Student: The target is an ACB domain-containing protein from sordariomyceta.

Target sequence: MTAFEDAVKDSKKLTSKPSNDDLLELYGLYKVATGEDISKAENPGTFDLKGKAKKRAWQKIVDEGISQEQAQERYVKLVEEMKTKYGYDADKVPEAVGSS

Starting antibody Fv: VH: QVQLQQSDAELVKPGASVKISCKASGYTSTGFSMHWVKQKPEQGLEWIGYIGLDTGSAKYNEKFKGKATLTADKSSSTAYMQLNSLTSEDSAVYFCKMGVIGYWGQGTTLTVSS VL: DIVMTQSQKFMSTSLGNRVSVTCKASQNINNLLAWFQQKPGQSPKTLIYSYSKRASGVPDRFTGSGSGTDFTLTINNVQSEDLAEYFCQQNLRGPYTFGGGTKLEIK

Modelled complex:
């Protein structure tokens, strides 16, 4: 299990709800860390404000020009900070998160 | 500067119920959890449970299930703990505590006296 | 439940000395440990979180160290205002248990 894979699991076991900014940064880092190509992503619908915010967060990380490995490292670091900031429960049933 | 302001001390009779409040003010992040802790004089600290102020979801120490009920009012950033069926063993100082960064309320002294 | 043990119930030291308060977890807590200071008649105050990170406003003479199951709060250059009880707490999983406390007396 890589540190990145562990961080993905840990991010679903936080005991306080993270801020939208932290969730969006985590999302953008995840998409780059998994190697997804933003040019092939579907555009969110006109009224899908959440989808628009997610794609903007993804584009922001792409614009920084970091490698997939660098995005994984940043993801791990952000999750460790979030475990401190929001609290953590190793026994928590992970949040039900659909495919990202 | 986050501040946690708890309700005043309570003197109650056995068998009664009490509701202690904890209001957060200052800068707060969205969705933080409020924890509750019991301290008897010259004794240690016991974790009671937490409640997510955003979600209203609570988790309890099994020892306090049935004794404590945690609720929250998101719009006022206030958490509440109700203690039921009070006995002398419930006499203690009760603290609220915000999240892992650990801002603590001033404590609410509960005295259960026959 | 994870048991947190502070083996020293009471410690005595002199101004300017270094003192170390220990805390042992019954299992690995992934460094999710906090230290609190409680002065007589006051509520606890967070000193250290994530085993080694100082809370805002905490003097740098307070340091946290350790890993896994064994953790130490070190107070350098002890001051008279450090007269307090010190508690550890694990933040890995509920119930979020506390150590029994260590009372520090200043001679």
């Amino acid at each position: 299990m890589t540190a990145f894979e562990d961080a993905v699991k840990d991010s679903k076991k936080l005991t306080s709800k993270p801020s939208n900014d932290d969730l969006l940064e985590l999302y953008g880092l995840y998409k780059v860390a998994t190697g997804e190509d933003i040019s092939k992503a579907e555009n969110p619908g006109t009224f899908d404000l959440k989808g628009k915010a997610k794609k903007r967060a993804w584009q922001k990380i792409v614009d920084e020009g970091i490698s997939q490995e660098q995005a994984q490292e940043r993801y791990v670091k952000l999750v460790e900070e979030m475990k401190t900031k929001y609290g953590y429960d190793a026994d928590k049933v992970p949040e039900a998160v659909g495919s990202s | 500067q986050v501040q946690l302001q708890q309700s005043d001390a309570e003197l109650v009779k056995p068998g009664a119920s009490v509701k202690i409040s904890c209001k957060a003010s200052g800068y707060t992040s969205t969705g933080f959890s409020m924890h509750w802790v019991k301290q008897k004089p010259e004794q240690g600290l016991e974790w009671i449970g937490y409640i997510g102020l955003d979600t209203g979801s609570a988790k309890y120490n099994e020892k306090f299930k049935g004794k404590a009920t945690l609720t929250a009012d998101k719009s006022s950033s206030t958490a509440y703990m109700q203690l039921n069926s009070l006995t002398s063993e419930d006499s203690a100082v009760y603290f609220c505590k915000m999240g892992v960064i650990g801002y603590w309320g001033q404590g609410t002294t509960l005295t259960v006296s026959s | 439940d994870i048991v947190m043990t502070q083996s020293q119930k009471f410690m005595s030291t002199s101004l300017g000395n270094r003192v170390s308060v220990t805390c042992k977890a019954s299992q690995n807590i992934n460094n999710l440990l906090a230290w609190f200071q409680q002065k007589p008649g006051q509520s606890p105050k967070t000193l250290i979180y994530s085993y080694s990170k100082r809370a805002s406003g905490v003097p740098d003479r307070f340091t946290g160290s350790g890993s896994g199951t064994d953790f130490t709060l070190t107070i350098n250059n002890v001051q008279s205002e450090d007269l307090a009880e010190y508690f550890c707490q694990q933040n890995l999983r509920g119930p979020y248990t506390f150590g029994g406390g260590t009372k520090l007396e200043i001679k």

The structures and effects we discuss come from a computational model and have not been verified by measurement.

Numbering each chain sequentially, VL Leu32 rests against target Tyr88. Does L32F tend to improve or spoil predicted binding?

Tutor: It tends to spoil it, and the model finds no reliable way to dock the variant. A rigid aromatic ring may be too bulky for the space beside Tyr88.

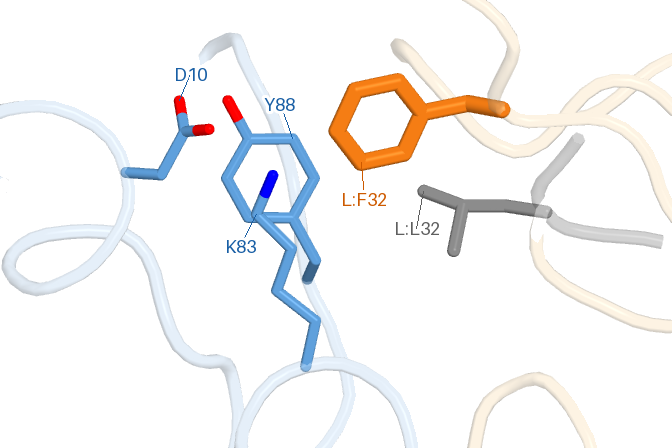
VL L32F near target Lys83 and Tyr88, with the old side chain gray, the new one orange and target residues blue. Dashes in these pictures mark polar contacts in a single prediction; the description keeps to bonds found in a majority of the models.

Student: VL Leu92 lies against target Tyr88 and Ala90 and shares a backbone hydrogen bond with Ala90. Is the computed effect of L92N positive, negative or null?

Tutor: About null, so the parent stays. Asn keeps the backbone bond but gives up the packing, and VH Ser33 loses a hydrogen bond to target Ser16. Leucine's packing here seems dispensable.

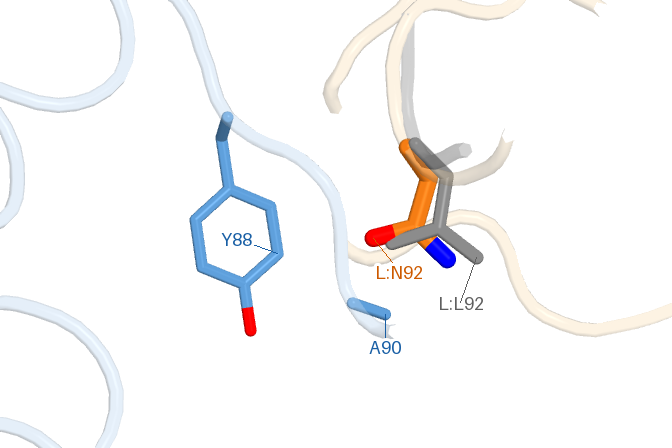
VL L92N beside target Tyr88 and Ala90.

Student: How would VL L92I, at that same site, change the interaction when paired with VH Y50Q? Tyr50 sits against target Thr15.

Tutor: The pair is predicted to weaken it, leaving the binding arrangement uncertain. Gln may be a poor substitute for a broad ring against Thr15, but this variant can't separate the two mutations.

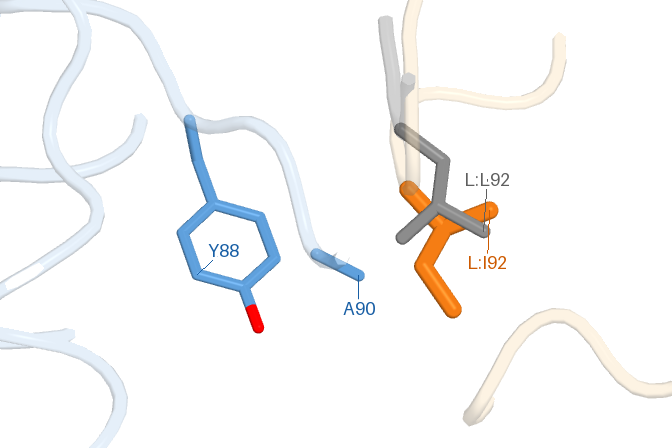
VL L92I beside target Tyr88 and Ala90.

Student: Suppose someone swaps in VH S29E and S33E. Ser29 has no steady contact, while Ser33 hydrogen-bonds to target Ser16 and the backbone of Thr15. Is that an upgrade?

Tutor: No, a predicted downgrade, with no dependable complex. I suspect that long, charged Glu cannot reproduce Ser33's close hydrogen bonds, though S29E may contribute.

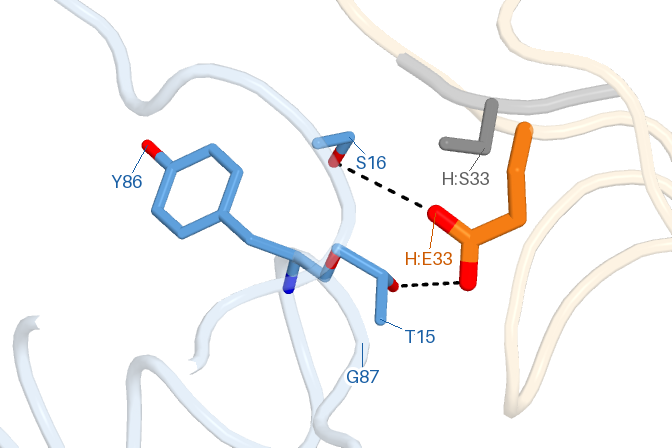
VH S33E near target Thr15, Ser16, Tyr86 and Gly87.

Student: VL Asn91 only grazes target Tyr88. Would N91Q, together with L92I next door, help or hurt?

Tutor: Help, the model says, and this becomes the parent. Gln91 still only grazes Tyr88, Ile92 keeps leucine's contacts, and VL Ser50 loses its hydrogen bond to target Thr84, so the contacts don't explain the gain. Since Ile92 is tolerated here, Y50Q looks the likelier cause of the earlier loss.

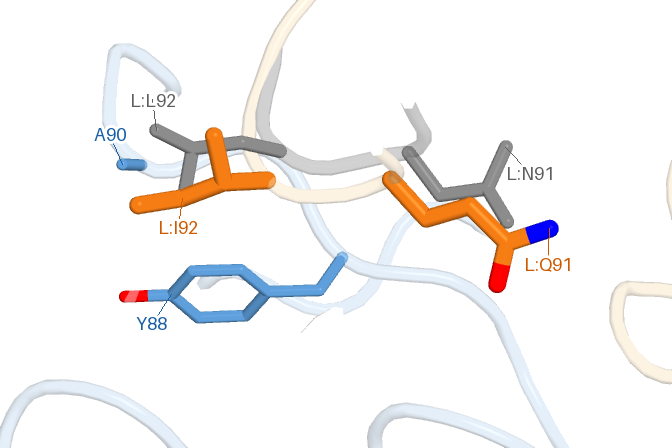
VL N91Q and L92I beside target Tyr88 and Ala90.

Student: In VH CDR-H3, Val100 packs against target Thr84 and Ile101 brushes it. Do V100G and I101N tend to improve or spoil things?

Tutor: They tend to improve predicted binding, and both are kept. Gly100 skims target residues 84 to 87, and Asn101 forms a backbone-to-backbone hydrogen bond with Thr84, although VH Gly31 loses a bond to target Ser16. Perhaps shedding branched side chains lets the loop settle against the end of the target's helix. Neither mutation can take the credit alone.

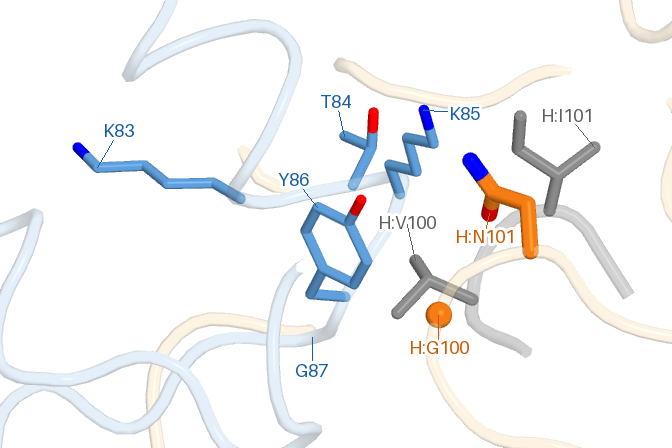
VH V100G and I101N alongside target Lys83 through Gly87.

Student: VL Tyr96 hydrogen-bonds to the backbone of target Tyr88. Is the effect of Y96R positive, negative or null?

Tutor: Strongly negative in the prediction, and no convincing complex emerges. Arg can donate hydrogen bonds too, but a flexible, charged chain probably can't replace a ring that holds its hydroxyl in position.

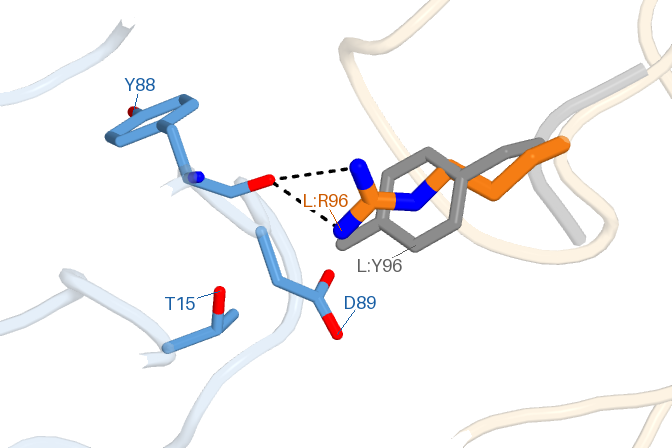
VL Y96R near target Thr15, Tyr88 and Asp89.

Student: VH Tyr50 rests on target Thr15, and VH Gly99 lightly touches target Ser16 and Lys85. How would Y50H with G99L change the interaction?

Tutor: They are expected to weaken it greatly, and the model can't place the antibody with confidence. His may cover Thr15 less well, Leu may crowd the loop, or both.

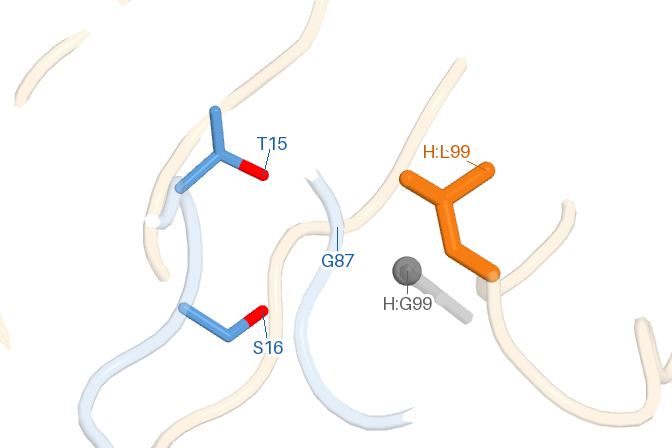
VH G99L laid onto the parent's pose, near target Thr15, Ser16 and Gly87.

Student: Suppose that same Gly99 is mutated alone, as G99P. Would that be an upgrade?

Tutor: Yes, a predicted upgrade, and the new parent. Pro99 nestles against target Tyr86, and VL Lys53 gains a salt bridge to target Glu81. Proline's compact ring probably adds nonpolar contact while steadying the loop.

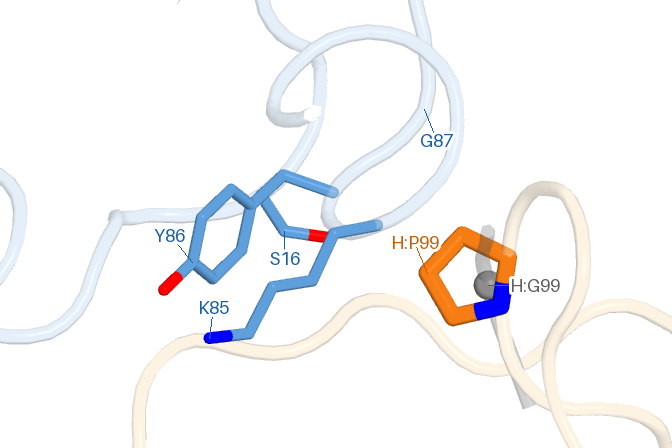
VH G99P near target Ser16, Lys85, Tyr86 and Gly87.

Student: VL Ile29 has no lasting target contact, and VL Gly94 just reaches target Asp89. Would I29V with G94S help or hurt?

Tutor: Help, by the computation, so both carry forward. Ser94 hydrogen-bonds to Asp89, Val29 stays clear of the target, and the Lys53 salt bridge disappears. A small hydroxyl suits a carboxylate, which makes Ser94 the plausible contributor, though it isn't tested alone.

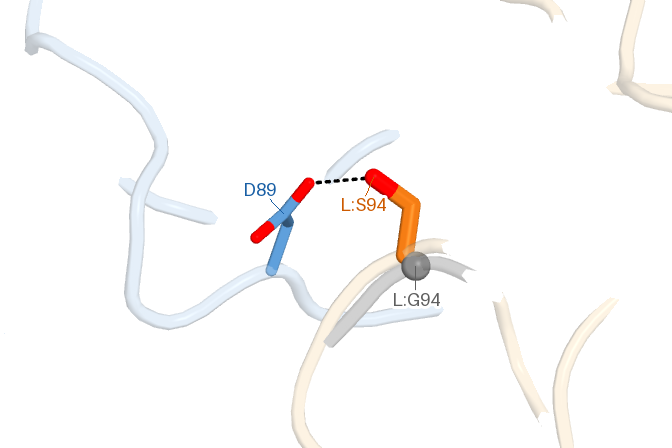
VL G94S beside target Asp89.

Student: VH Gly31 shares a backbone hydrogen bond with target Lys17, and VL Leu32 now lies against target Lys83 and Tyr88. Do VH G31R and VL L32I tend to improve or spoil predicted binding?

Tutor: They spoil it badly. Arg31 keeps the backbone bond, packs against Lys17, and hydrogen-bonds to target Asn20 and the Pro18 backbone, but it also brings positive charge close to Lys17. Ile32 keeps Tyr88 and loses Lys83. Repulsion or lost packing could outweigh the added bonds.

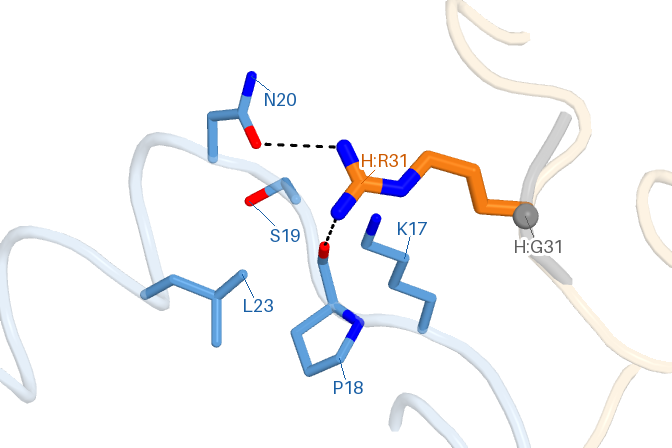
VH G31R near target Lys17, Pro18 and Asn20.

Student: VH Thr55 and Ala58 make no steady contact with the target. Is the effect of T55D with A58T positive, negative or null?

Tutor: Essentially null in the model, so neither is kept. The new residues don't engage the target either, which probably explains it.

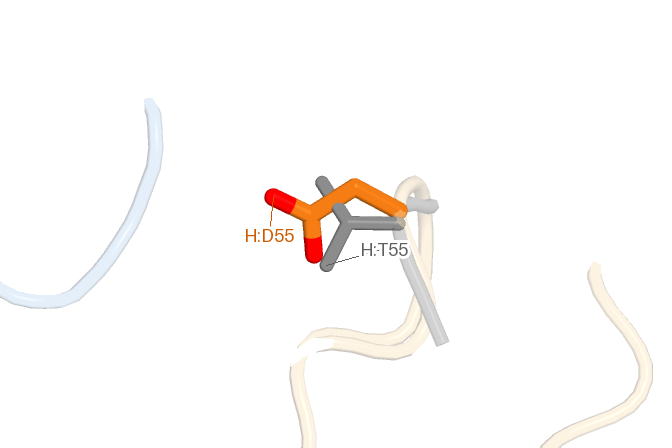
VH T55D, with no target residue close enough to draw.

Student: Along with Gly31's backbone bond to target Lys17, VH has Phe32 packed against target Tyr86. How would G31E and F32H change the interaction?

Tutor: They would weaken it, according to the prediction. Glu31 keeps the bond and lies against Lys17, but forms no salt bridge despite the opposite charge. His32 loses Tyr86 and only brushes target Ser16. Losing the aromatic packing may be the cost, or position 31 may simply suit glycine.

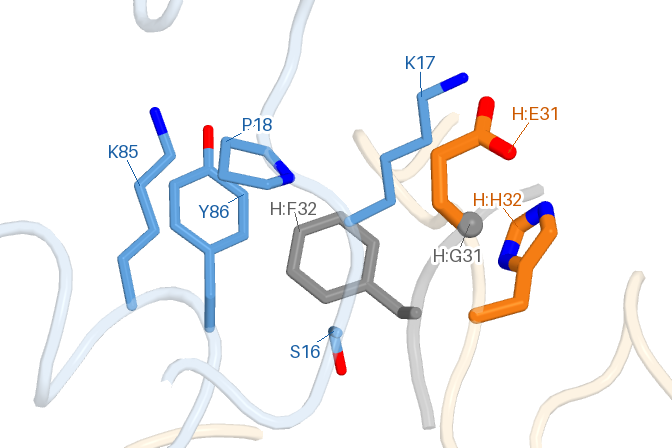
VH G31E and F32H near target Ser16, Lys17 and Tyr86.

Student: VL Tyr49, in the framework, rests on target Thr84. VL Ile92 packs against target Ala90 and bonds to its backbone. Would swapping in Y49L and I92P be an upgrade?

Tutor: No, a large predicted downgrade. Leu49 still meets Thr84, and Pro92 keeps the backbone bond while its packing shifts to target Tyr88. In VH, the Thr84 backbone bond passes from Asn101 to Gly100, and Pro99 gains contact with target Gly87. That suggests CDR-H3 sits differently, but the contacts don't clearly explain so large a loss.

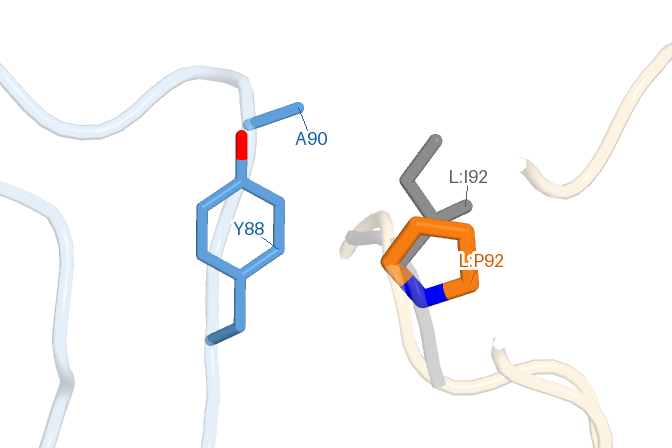
VL I92P beside target Tyr88 and Ala90.

Student: VH Pro99 packs against target Tyr86. Would P99L help or hurt?

Tutor: Hurt, and the predicted loss is large. Leu99 leaves Tyr86 and only skims target Thr84 and Gly87, while VH Asn101 loses its backbone bond to Thr84. With Pro ahead of both Gly and Leu, the site seems to reward a compact, constrained residue. Leu may also account for some of the earlier loss with Y50H.

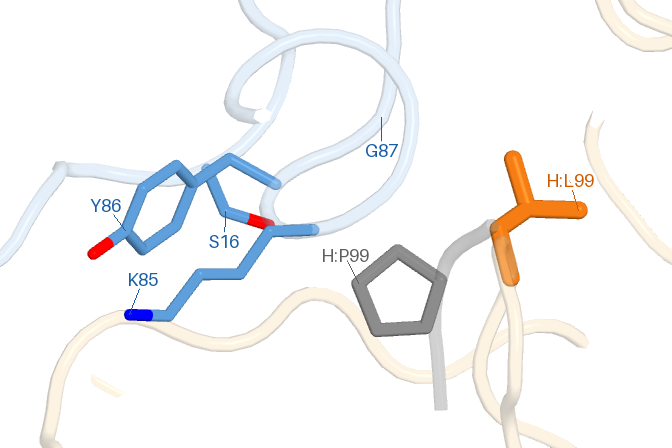
VH P99L near target Ser16, Lys85, Tyr86 and Gly87.

Student: Which design comes out best overall?

Tutor: The one with VH G99P, V100G and I101N, and VL I29V, N91Q, L92I and G94S. It is predicted to bind far better than the starting antibody, with a confidently modelled interface.

Final sequence: VH: QVQLQQSDAELVKPGASVKISCKASGYTSTGFSMHWVKQKPEQGLEWIGYIGLDTGSAKYNEKFKGKATLTADKSSSTAYMQLNSLTSEDSAVYFCKMPGNGYWGQGTTLTVSS VL: DIVMTQSQKFMSTSLGNRVSVTCKASQNVNNLLAWFQQKPGQSPKTLIYSYSKRASGVPDRFTGSGSGTDFTLTINNVQSEDLAEYFCQQQIRSPYTFGGGTKLEIK

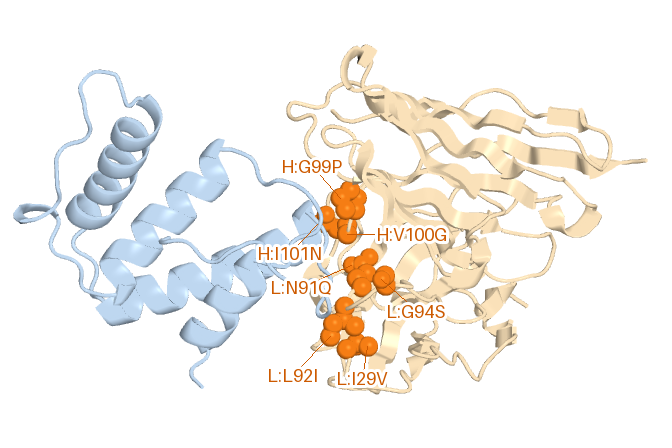
The final complex, with the target pale blue, the antibody pale orange and side chains that differ from the start as orange spheres.

Student: So what does this target want from a binder?

Tutor: The predictions favor gripping two stretches, target residues 15 to 17 and 83 to 91. On the first, they favor VH Gly31 and Ser33 for close hydrogen bonds, and the ring of VH Tyr50 against Thr15.

At the helix end, they favor VH Phe32 and compact Pro99 against target Tyr86, with Gly100 and Asn101 allowing a backbone bond to Thr84. VL Tyr49 also covers Thr84, and VL Leu32 fits against Lys83 and Tyr88.

Along the following loop, VL Tyr96 bonds to the target Tyr88 backbone, and VL Ile92 to that of Ala90. The target's acidic residues take polar or positive partners: VL Ser94 and VH Lys59 for Asp89, and VL Arg93 for Asp91.

The predictions argue against Phe at VL 32, Arg at VL 96 and Leu at VH 99. Less certainly, since these mutations come in pairs, they discourage long charged residues at VH 31 and 33, Pro at VL 92, and replacing VH Phe32, VH Tyr50 or VL Tyr49.